The starting design is a nanobody with no settled place on its target, a YlbF family regulator from an Anaerolineae bacterium: the modelling cannot say with confidence how the two fit together. Every structure and binding outcome here is a computed prediction, and none comes from an experiment.

The target's sequence is: MELTPEIKTAALDLVEAMKQDATIRRFLAAKEAVENDPQVSALETQLIELYQNLIARQQQGERLSEEEIQAFNSLRYQLRVHPLIAQRENALAQIKPYLAQISDEISYALGIDYTTLADAQCSGGCA

The starting nanobody's sequence is: EVQLLESGGGLVQPGGSLRLSCAASGRTFNVPILAWFRQAPGKERELVSEIYSFGSPYYADSVKGRFTISRDNSKNTLYLQMNSLKPEDTAVYYCNAEQISPFFFLDYWGQGTLVTVSS

A model of the two together, with the target as the first chain:
Amino acid sequence: MELTPEIKTAALDLVEAMKQDATIRRFLAAKEAVENDPQVSALETQLIELYQNLIARQQQGERLSEEEIQAFNSLRYQLRVHPLIAQRENALAQIKPYLAQISDEISYALGIDYTTLADAQCSGGCA
Amino acid sequence: EVQLLESGGGLVQPGGSLRLSCAASGRTFNVPILAWFRQAPGKERELVSEIYSFGSPYYADSVKGRFTISRDNSKNTLYLQMNSLKPEDTAVYYCNAEQISPFFFLDYWGQGTLVTVSS
């Protein structure tokens, strides 16, 4: 079943309303600041690619070296303390209650646990 | 979201053993990094042990050879086997899960379970 144009439009209208909230704006600005910093965004991409590579190789039965794991952890720690990454993660934490309220409103109006049901659809397949 | 609940803490004599458990609920227990942290009264929270989707676990020097971290993916449970316990191990122990995502990093924390090592 595909989404109707009406539902897609309503979702976009909701997003535009959400973007008027100062806390949402702060998160989006922090996210954009990371994306627009060439050094930080490259390091984050490198971490994600390294993680995916290590997981895939281990799943194929390869024994990973301690040196590779240390390189992964070194990069992980470097990013977690970076000011732009820290700002984004802090801003994300501040919008979580707001996002929960939106989910609760949808759940109440539909009479279902919207977040839990949508989350189950992504089991094992979402990042 | 991932919800974490620790259990298995308690009062134990020096030299004794405890096994901590951390049960995950909500989303699947499909996170790349699971860890135990502890916080003694008046001290900063410190990393005790980490286990990854890959490779060997990490242990802090103060617990090497005495503590063993493990995970059971079929039960969505992280464990910490603590042997040869010392009074210095007295702390609240926290379970931690770190999700690495293209969009952000997320930490999930449990409420903690108290371990007291005392005569």

Residues are numbered sequentially along each chain, not by an antibody scheme. Every replacement is made in the nanobody, the binder, within its loops CDR1, CDR2 and CDR3.

## Round 1: Phe104 and Asp107

With glycine in place of Phe104 and tryptophan in place of Asp107, is the nanobody predicted to be a poorer binder? No, a better one, and it becomes the best design so far.

The binder now has a defined position. Trp107 rests against the target's Arg80 and Glu89, while Gly104 only grazes the target's Glu44 and Arg88. A broad indole ring suits the long stems of charged side chains, and glycine may let CDR3 bend into place, but either replacement could be responsible.

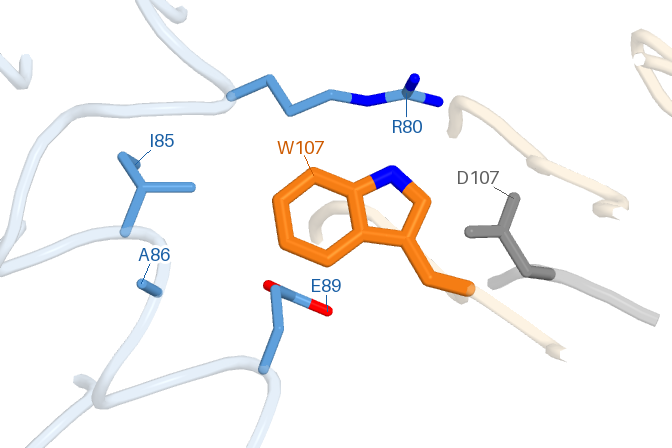
Tryptophan in place of Asp107 near the target's Arg80, Ile85 and Glu89, with the old side chain gray, the new one orange and target residues blue. Here and below, any dashes link polar atoms that lie close in one sampled model; the text goes by what most predictions agree on, which may be fewer bonds.

## Round 2: Ile33

Should we worry about aspartate in place of Ile33? Yes, binding is predicted to worsen.

Ile33 lies against the target's Phe72 and Arg76; with aspartate, the binder can no longer be placed reliably. Despite the nearby arginine, this spot seems to need a nonpolar surface, and burying a charge beside phenylalanine is probably costly.

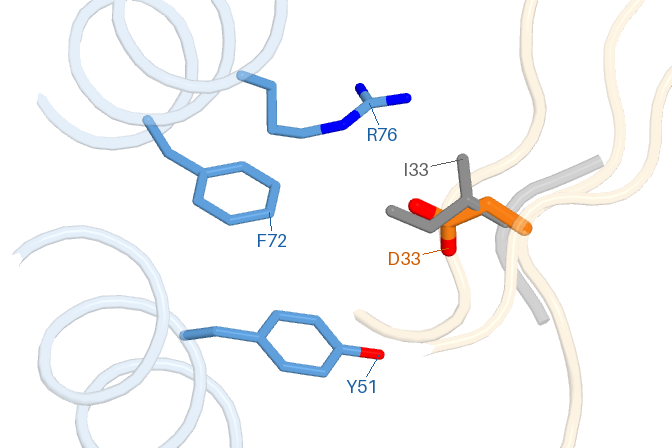
Aspartate in place of Ile33, overlaid on the earlier pose, with the target's Tyr51, Phe72 and Arg76.

## Round 3: Ser53 and Glu98

Judge leucine in place of Ser53 with tyrosine in place of Glu98: does predicted binding drop? Yes, it drops sharply.

Ser53 makes a backbone hydrogen bond to the target's Gln58, and Glu98 forms salt bridges with the target's Arg76 and Arg80. The variant's position is uncertain. Neutral tyrosine cannot balance those arginines, a plausible cause, though leucine may contribute.

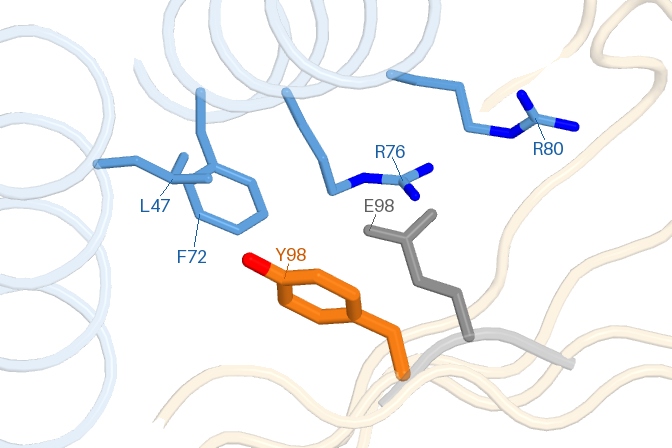
Tyrosine in place of Glu98, with the target's Leu47, Phe72, Arg76 and Arg80.

## Round 4: Tyr52 and Pro57

Do phenylalanine in place of Tyr52 and threonine in place of Pro57 make a poorer binder? No, the prediction is about equivalent, so neither is kept.

Tyr52 touches the target's Ile69 and hydrogen-bonds to its Asn73. Phenylalanine, lacking the hydroxyl, gives up that bond and leans on the target's Phe72 and Asn73, suggesting the hydroxyl is dispensable. Neither residue at binder position 57 makes lasting contact.

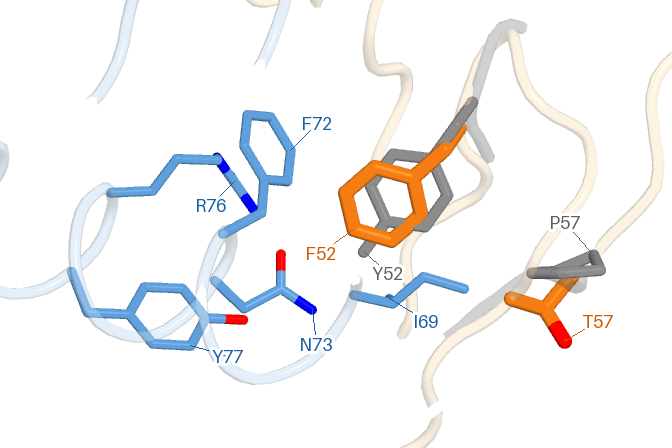
Phenylalanine in place of Tyr52 and threonine in place of Pro57, with the target's Ile69, Phe72 and Asn73.

## Round 5: Thr28

Is serine in place of Thr28 cause for concern? No, it seems to leave predicted binding alone, and the best design so far stands.

Neither side chain holds on to the target, so removing a methyl group here probably matters little.

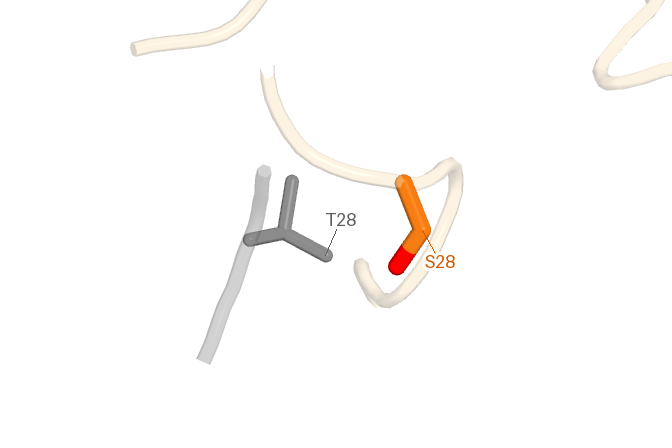
Serine in place of Thr28, with the old binder overlaid on the new pose and no target residue near enough to draw.

## Round 6: Ser53 and Glu98

Consider methionine in place of Ser53 with tryptophan in place of Glu98: does predicted binding fall? Yes, it falls.

The arrangement that gave Ser53 its bond to the target's Gln58, and Glu98 its arginine partners, gives way to an uncertain one. Tryptophan offers more surface but no negative charge, though methionine's bulk could also be at fault.

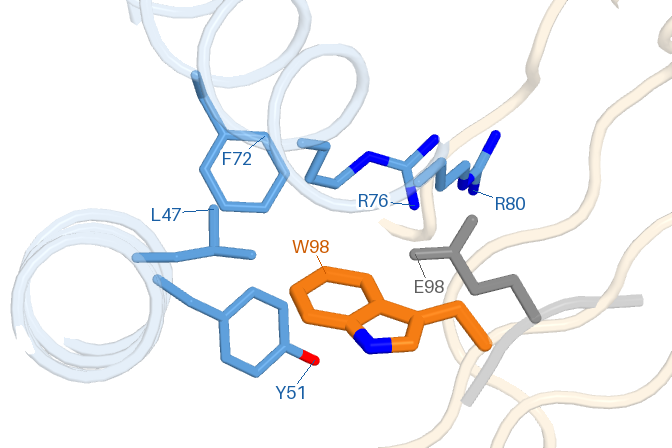
Tryptophan in place of Glu98, with the target's Tyr51, Phe72, Arg76 and Arg80.

## Round 7: Ser56 and Glu98

Is the variant with tyrosine in place of both Ser56 and Glu98 expected to bind more poorly? Yes, it is a poorer binder in the prediction.

Ser56 merely brushes the target's Ile69, whereas Glu98 holds the salt bridges, and again no clear placement emerges. Ser53 is untouched this time, which points to the loss of Glu98 as the shared problem, although it is never replaced alone.

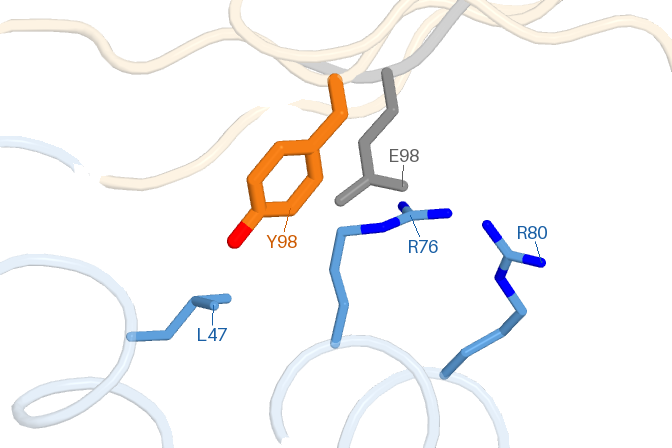
Tyrosine in place of Glu98, with the target's Leu47, Arg76 and Arg80.

## Round 8: Gly26 and Ser56

Might threonine in place of Gly26 and glycine in place of Ser56 wreck binding? No, it is predicted to stay about level, and neither is adopted.

Binder position 26 has no regular partner either way, and Gly56 loses serine's faint touch on the target's Ile69. The binder shifts, dropping Ser53's bond to the target's Gln58 while Tyr52 reaches the target's Phe72. Such trades may roughly cancel.

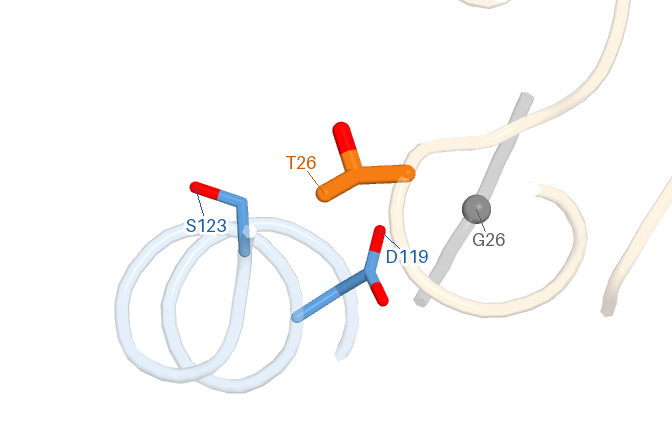
Threonine in place of Gly26, with the old binder overlaid on the new pose, near the target's Asp119 and Ser123.

## Round 9: Arg27 and Tyr108

Weigh glutamine in place of Arg27 with glutamate in place of Tyr108: does predicted binding drop? No, it holds steady, and the best design so far is unchanged.

Arg27 hydrogen-bonds to the target's Thr116 and lies against its Asp119; glutamine only skims the area around Asp119. Tyr108 rests on the target's Lys96, with which glutamate forms a salt bridge. Either these positions are tolerant or a gain offsets a loss.

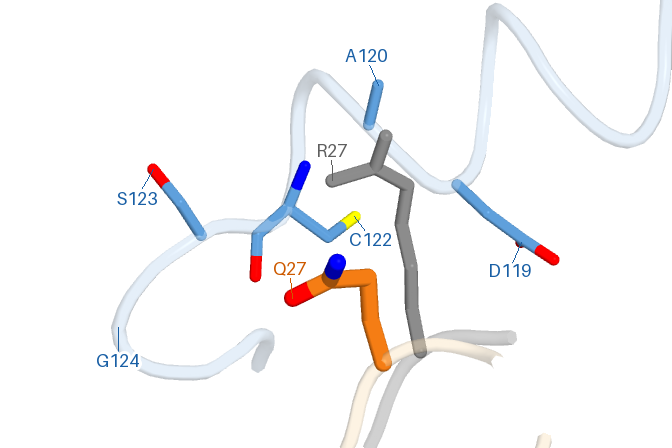
Glutamine in place of Arg27, with the old binder overlaid on the new pose, near the target's Asp119, Ala120 and Cys122.

## Round 10: Tyr52 and Leu106

Do phenylalanine in place of Tyr52 and histidine in place of Leu106 give a poorer binder? No, it is predicted to be far better, and both enter the best design so far.

Leu106 touches the target's Leu92. Histidine keeps that contact and also meets the target's Glu89, hydrogen-bonding to it, so its polar ring appears to suit this mixed surface. Phe52 stays against the target's Asn73 without a hydrogen bond, and the binder's Phe105 gains the target's Arg76. Since round 4 included Phe52 with little effect, histidine is the likelier contributor, but it is not tested alone.

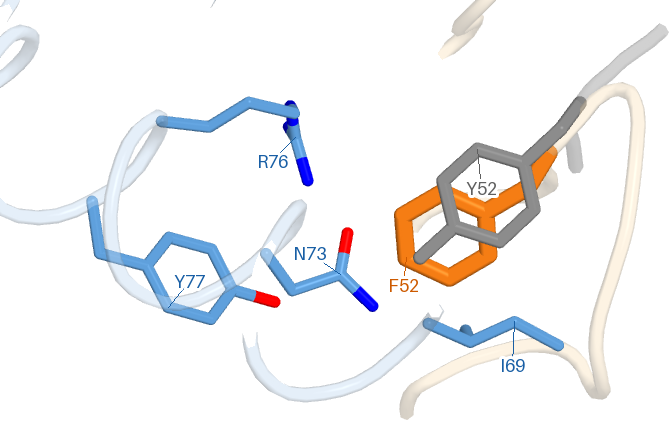
Phenylalanine in place of Tyr52, with the target's Ile69, Asn73, Arg76 and Tyr77.

## Round 11: Ser101 and Gly104

Should threonine in place of Ser101 and leucine in place of Gly104 worry us? Yes, binding is predicted to worsen greatly.

Threonine, like serine, just grazes the target's Ile48, and Leu104 makes only glancing contacts, as glycine does. Elsewhere, the binder's Asn96 loses its hydrogen bond to the target's Arg80, and its Glu98 and Phe105 no longer press against that arginine. Added bulk may distort CDR3, though the two replacements cannot be separated.

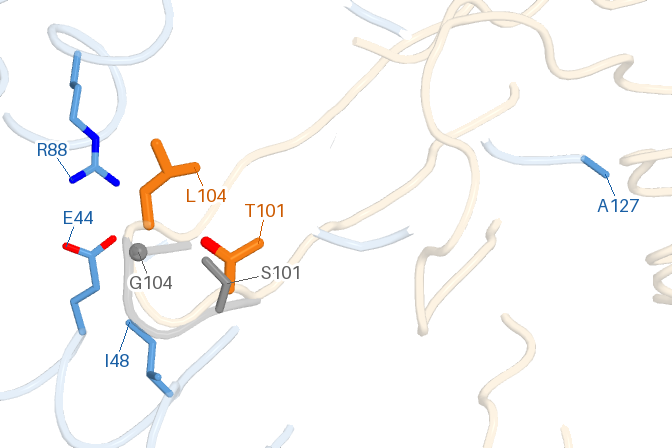
Leucine in place of Gly104 and threonine in place of Ser101, with the target's Glu44, Ile48 and Arg88.

## Round 12: Gly104

Judge aspartate in place of Gly104 on its own: does predicted binding drop? Yes, steeply.

Glycine lightly touches the target's Glu44 and Ile48, and aspartate only Ile48. The neighbouring Phe105 loses the target's Arg76 and Arg80. Repulsion from the target's Glu44 may play a part, but leucine's showing suggests a broader explanation: the loop needs glycine's small size or backbone freedom.

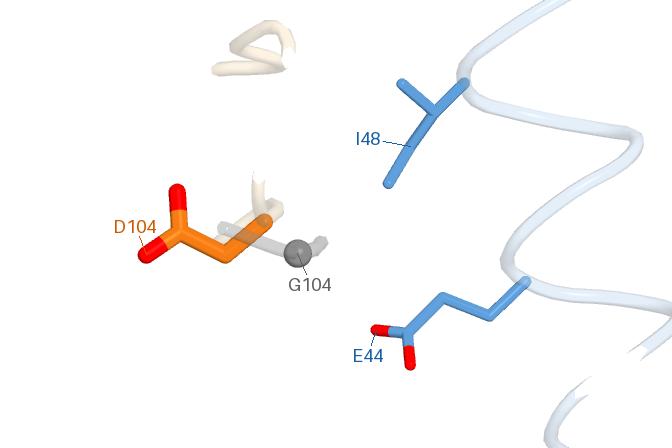
Aspartate in place of Gly104, with the target's Glu44 and Ile48.

## Round 13: Ile100 and Ser101

Is a design with leucine in place of Ile100 and glycine in place of Ser101 a poorer binder? Yes, it is predicted to be much poorer.

Ile100 fills a nonpolar patch formed by the target's Leu47, Ile48, Tyr51 and Phe72. Leucine, branched differently, retains only Ile48 and Tyr51. Gly101 loses serine's light contact, and the binder's Phe105 lets go of the target's Glu44. A worse fit, a looser loop or both could explain the decline.

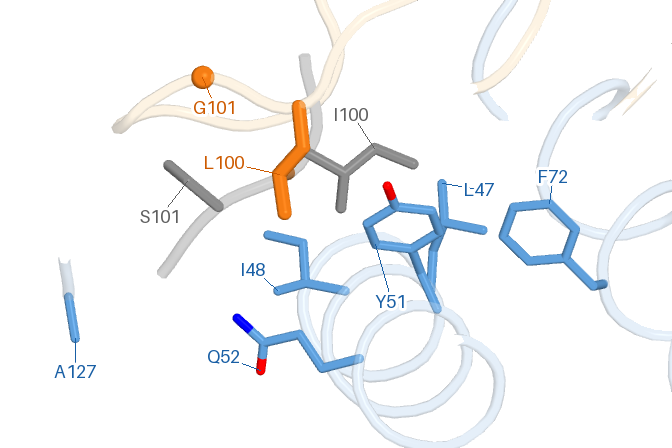
Leucine in place of Ile100 and glycine in place of Ser101, with the target's Leu47, Ile48, Tyr51 and Phe72.

## Round 14: Arg27 and Ile33

Are threonine in place of Arg27 and leucine in place of Ile33 reasons to worry? No, predicted binding is about the same, and neither is carried forward.

Threonine gives up Arg27's salt bridge with the target's Asp119, and Leu33 keeps the target's Arg76 but loses its Phe72. The binder's Trp107 picks up the target's Ala86, yet the contacts do not clearly explain why the losses cost so little.

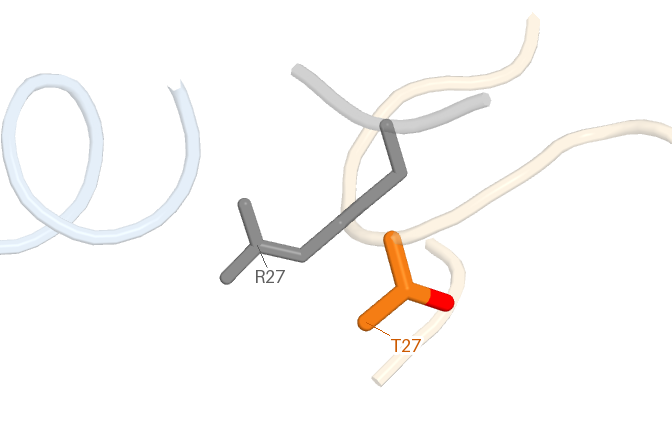
Threonine in place of Arg27, with the old binder overlaid on the new pose and no target residue within drawing range.

## Round 15: Glu50 and Phe54

Take asparagine in place of Glu50 with leucine in place of Phe54: does predicted binding decline? Yes, it declines.

Glu50 forms a salt bridge with the target's Arg76 and a hydrogen bond to its Tyr77; uncharged asparagine bonds to the target's Asn73 instead. Phe54 nestles among the target's Tyr51, Leu54, Ile55, Gln58, Leu64, Ile69 and Phe72, whereas leucine reaches only Gln58 and Gln59. The binder shifts, probably because one or both anchors are gone.

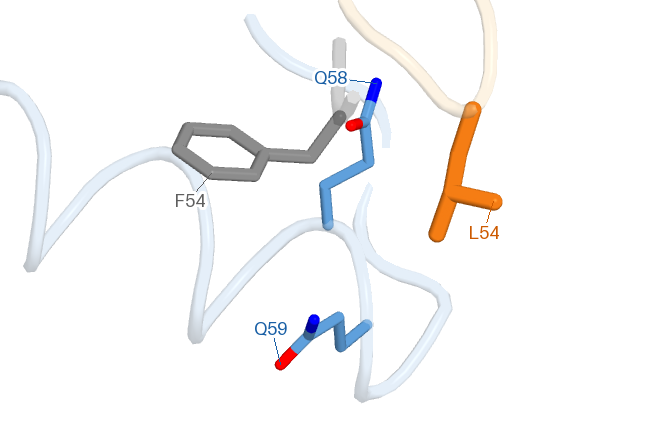
Leucine in place of Phe54, with the old binder overlaid on the new pose, beside the target's Gln58 and Gln59.

## Round 16: Pro102

Does arginine in place of Pro102 make a poorer binder? No, it is predicted to make a better one, which becomes the best design so far.

Proline brushes the target's Ile48 and Gln52, and arginine finds no lasting partner, so direct contacts do not explain the gain. The binder's His106 does add contact with the target's Arg88, perhaps because removing rigid proline lets CDR3 settle.

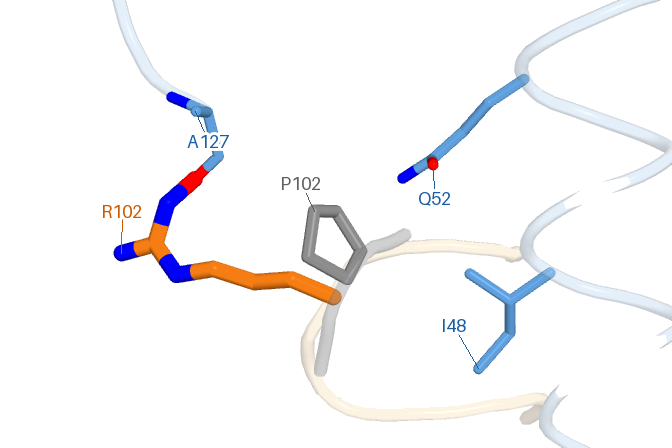
Arginine in place of Pro102, with the target's Ile48, Gln52 and Ala127.

## Round 17: Pro32 and Asn96

Should we be uneasy about leucine in place of Pro32 and serine in place of Asn96? Yes, binding is predicted to suffer badly.

Pro32 sits against the target's Tyr51, a contact leucine loses. Asn96 hydrogen-bonds to the target's Arg80, which the shorter serine scarcely reaches. Either loss could account for the outcome.

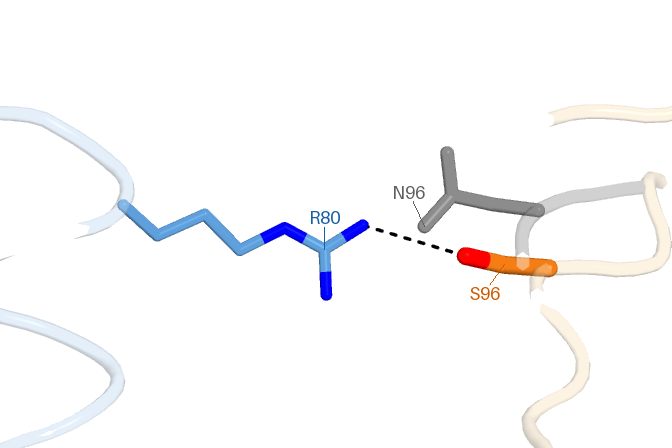
Serine in place of Asn96, with the target's Arg80.

## Round 18: Ile33

Judge leucine in place of Ile33 by itself: does predicted binding drop? Yes, it drops.

Leucine again keeps the target's Arg76 and loses its Phe72, suggesting that isoleucine's shape fits better. The same replacement passes without penalty in round 14, alongside Thr27 and before Arg102, so its cost seems to depend on the rest of the design.

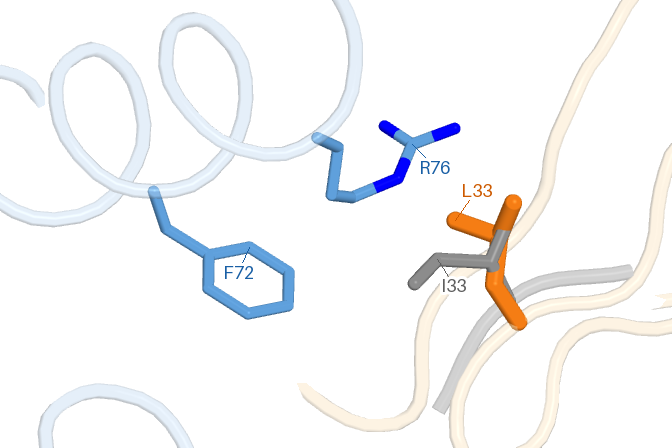
Leucine in place of Ile33, with the target's Phe72 and Arg76.

## The resulting design

The overall best comes from round 16: EVQLLESGGGLVQPGGSLRLSCAASGRTFNVPILAWFRQAPGKERELVSEIFSFGSPYYADSVKGRFTISRDNSKNTLYLQMNSLKPEDTAVYYCNAEQISRFGFHWYWGQGTLVTVSS

It carries Phe52, Arg102, Gly104, His106 and Trp107. It is predicted to bind far better than the start, with a confidently modelled interface on a largely helical face of the target.

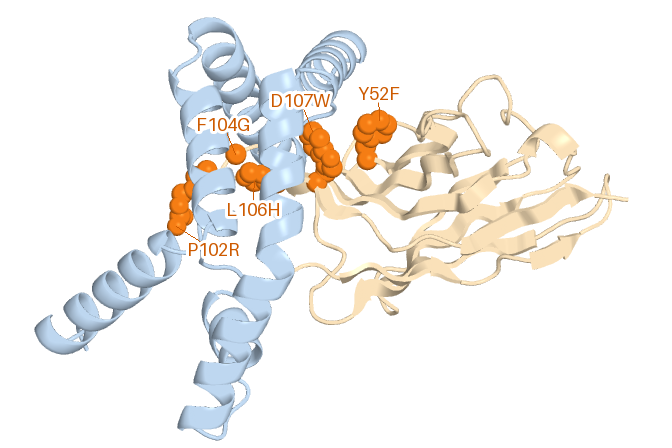
The whole final complex, with the target pale blue, the binder pale orange and side chains that differ from the start as orange spheres.

## What this target wants

The predictions favor well-fitted nonpolar side chains around the target's Tyr51 and Phe72: proline at binder position 32, isoleucine at 33 and 100, and phenylalanine at 54. For the target's Arg76 and Arg80, they favor glutamate at binder positions 50 and 98 and a hydrogen-bonding asparagine at 96. Apart from Ile33, these preferences rest on paired replacements.

In CDR3, they favor Phe105, His106 and Trp107 spread across the target's Arg80, Glu89 and their neighbours, with glycine at 104 and arginine over proline at 102. Binder positions 26 to 28, 57 and 108 appear more forgiving.

The predictions argue against a negative charge at binder position 33, aromatic rings instead of Glu98, a side chain at 104, and assuming that leucine can stand in for any other nonpolar residue.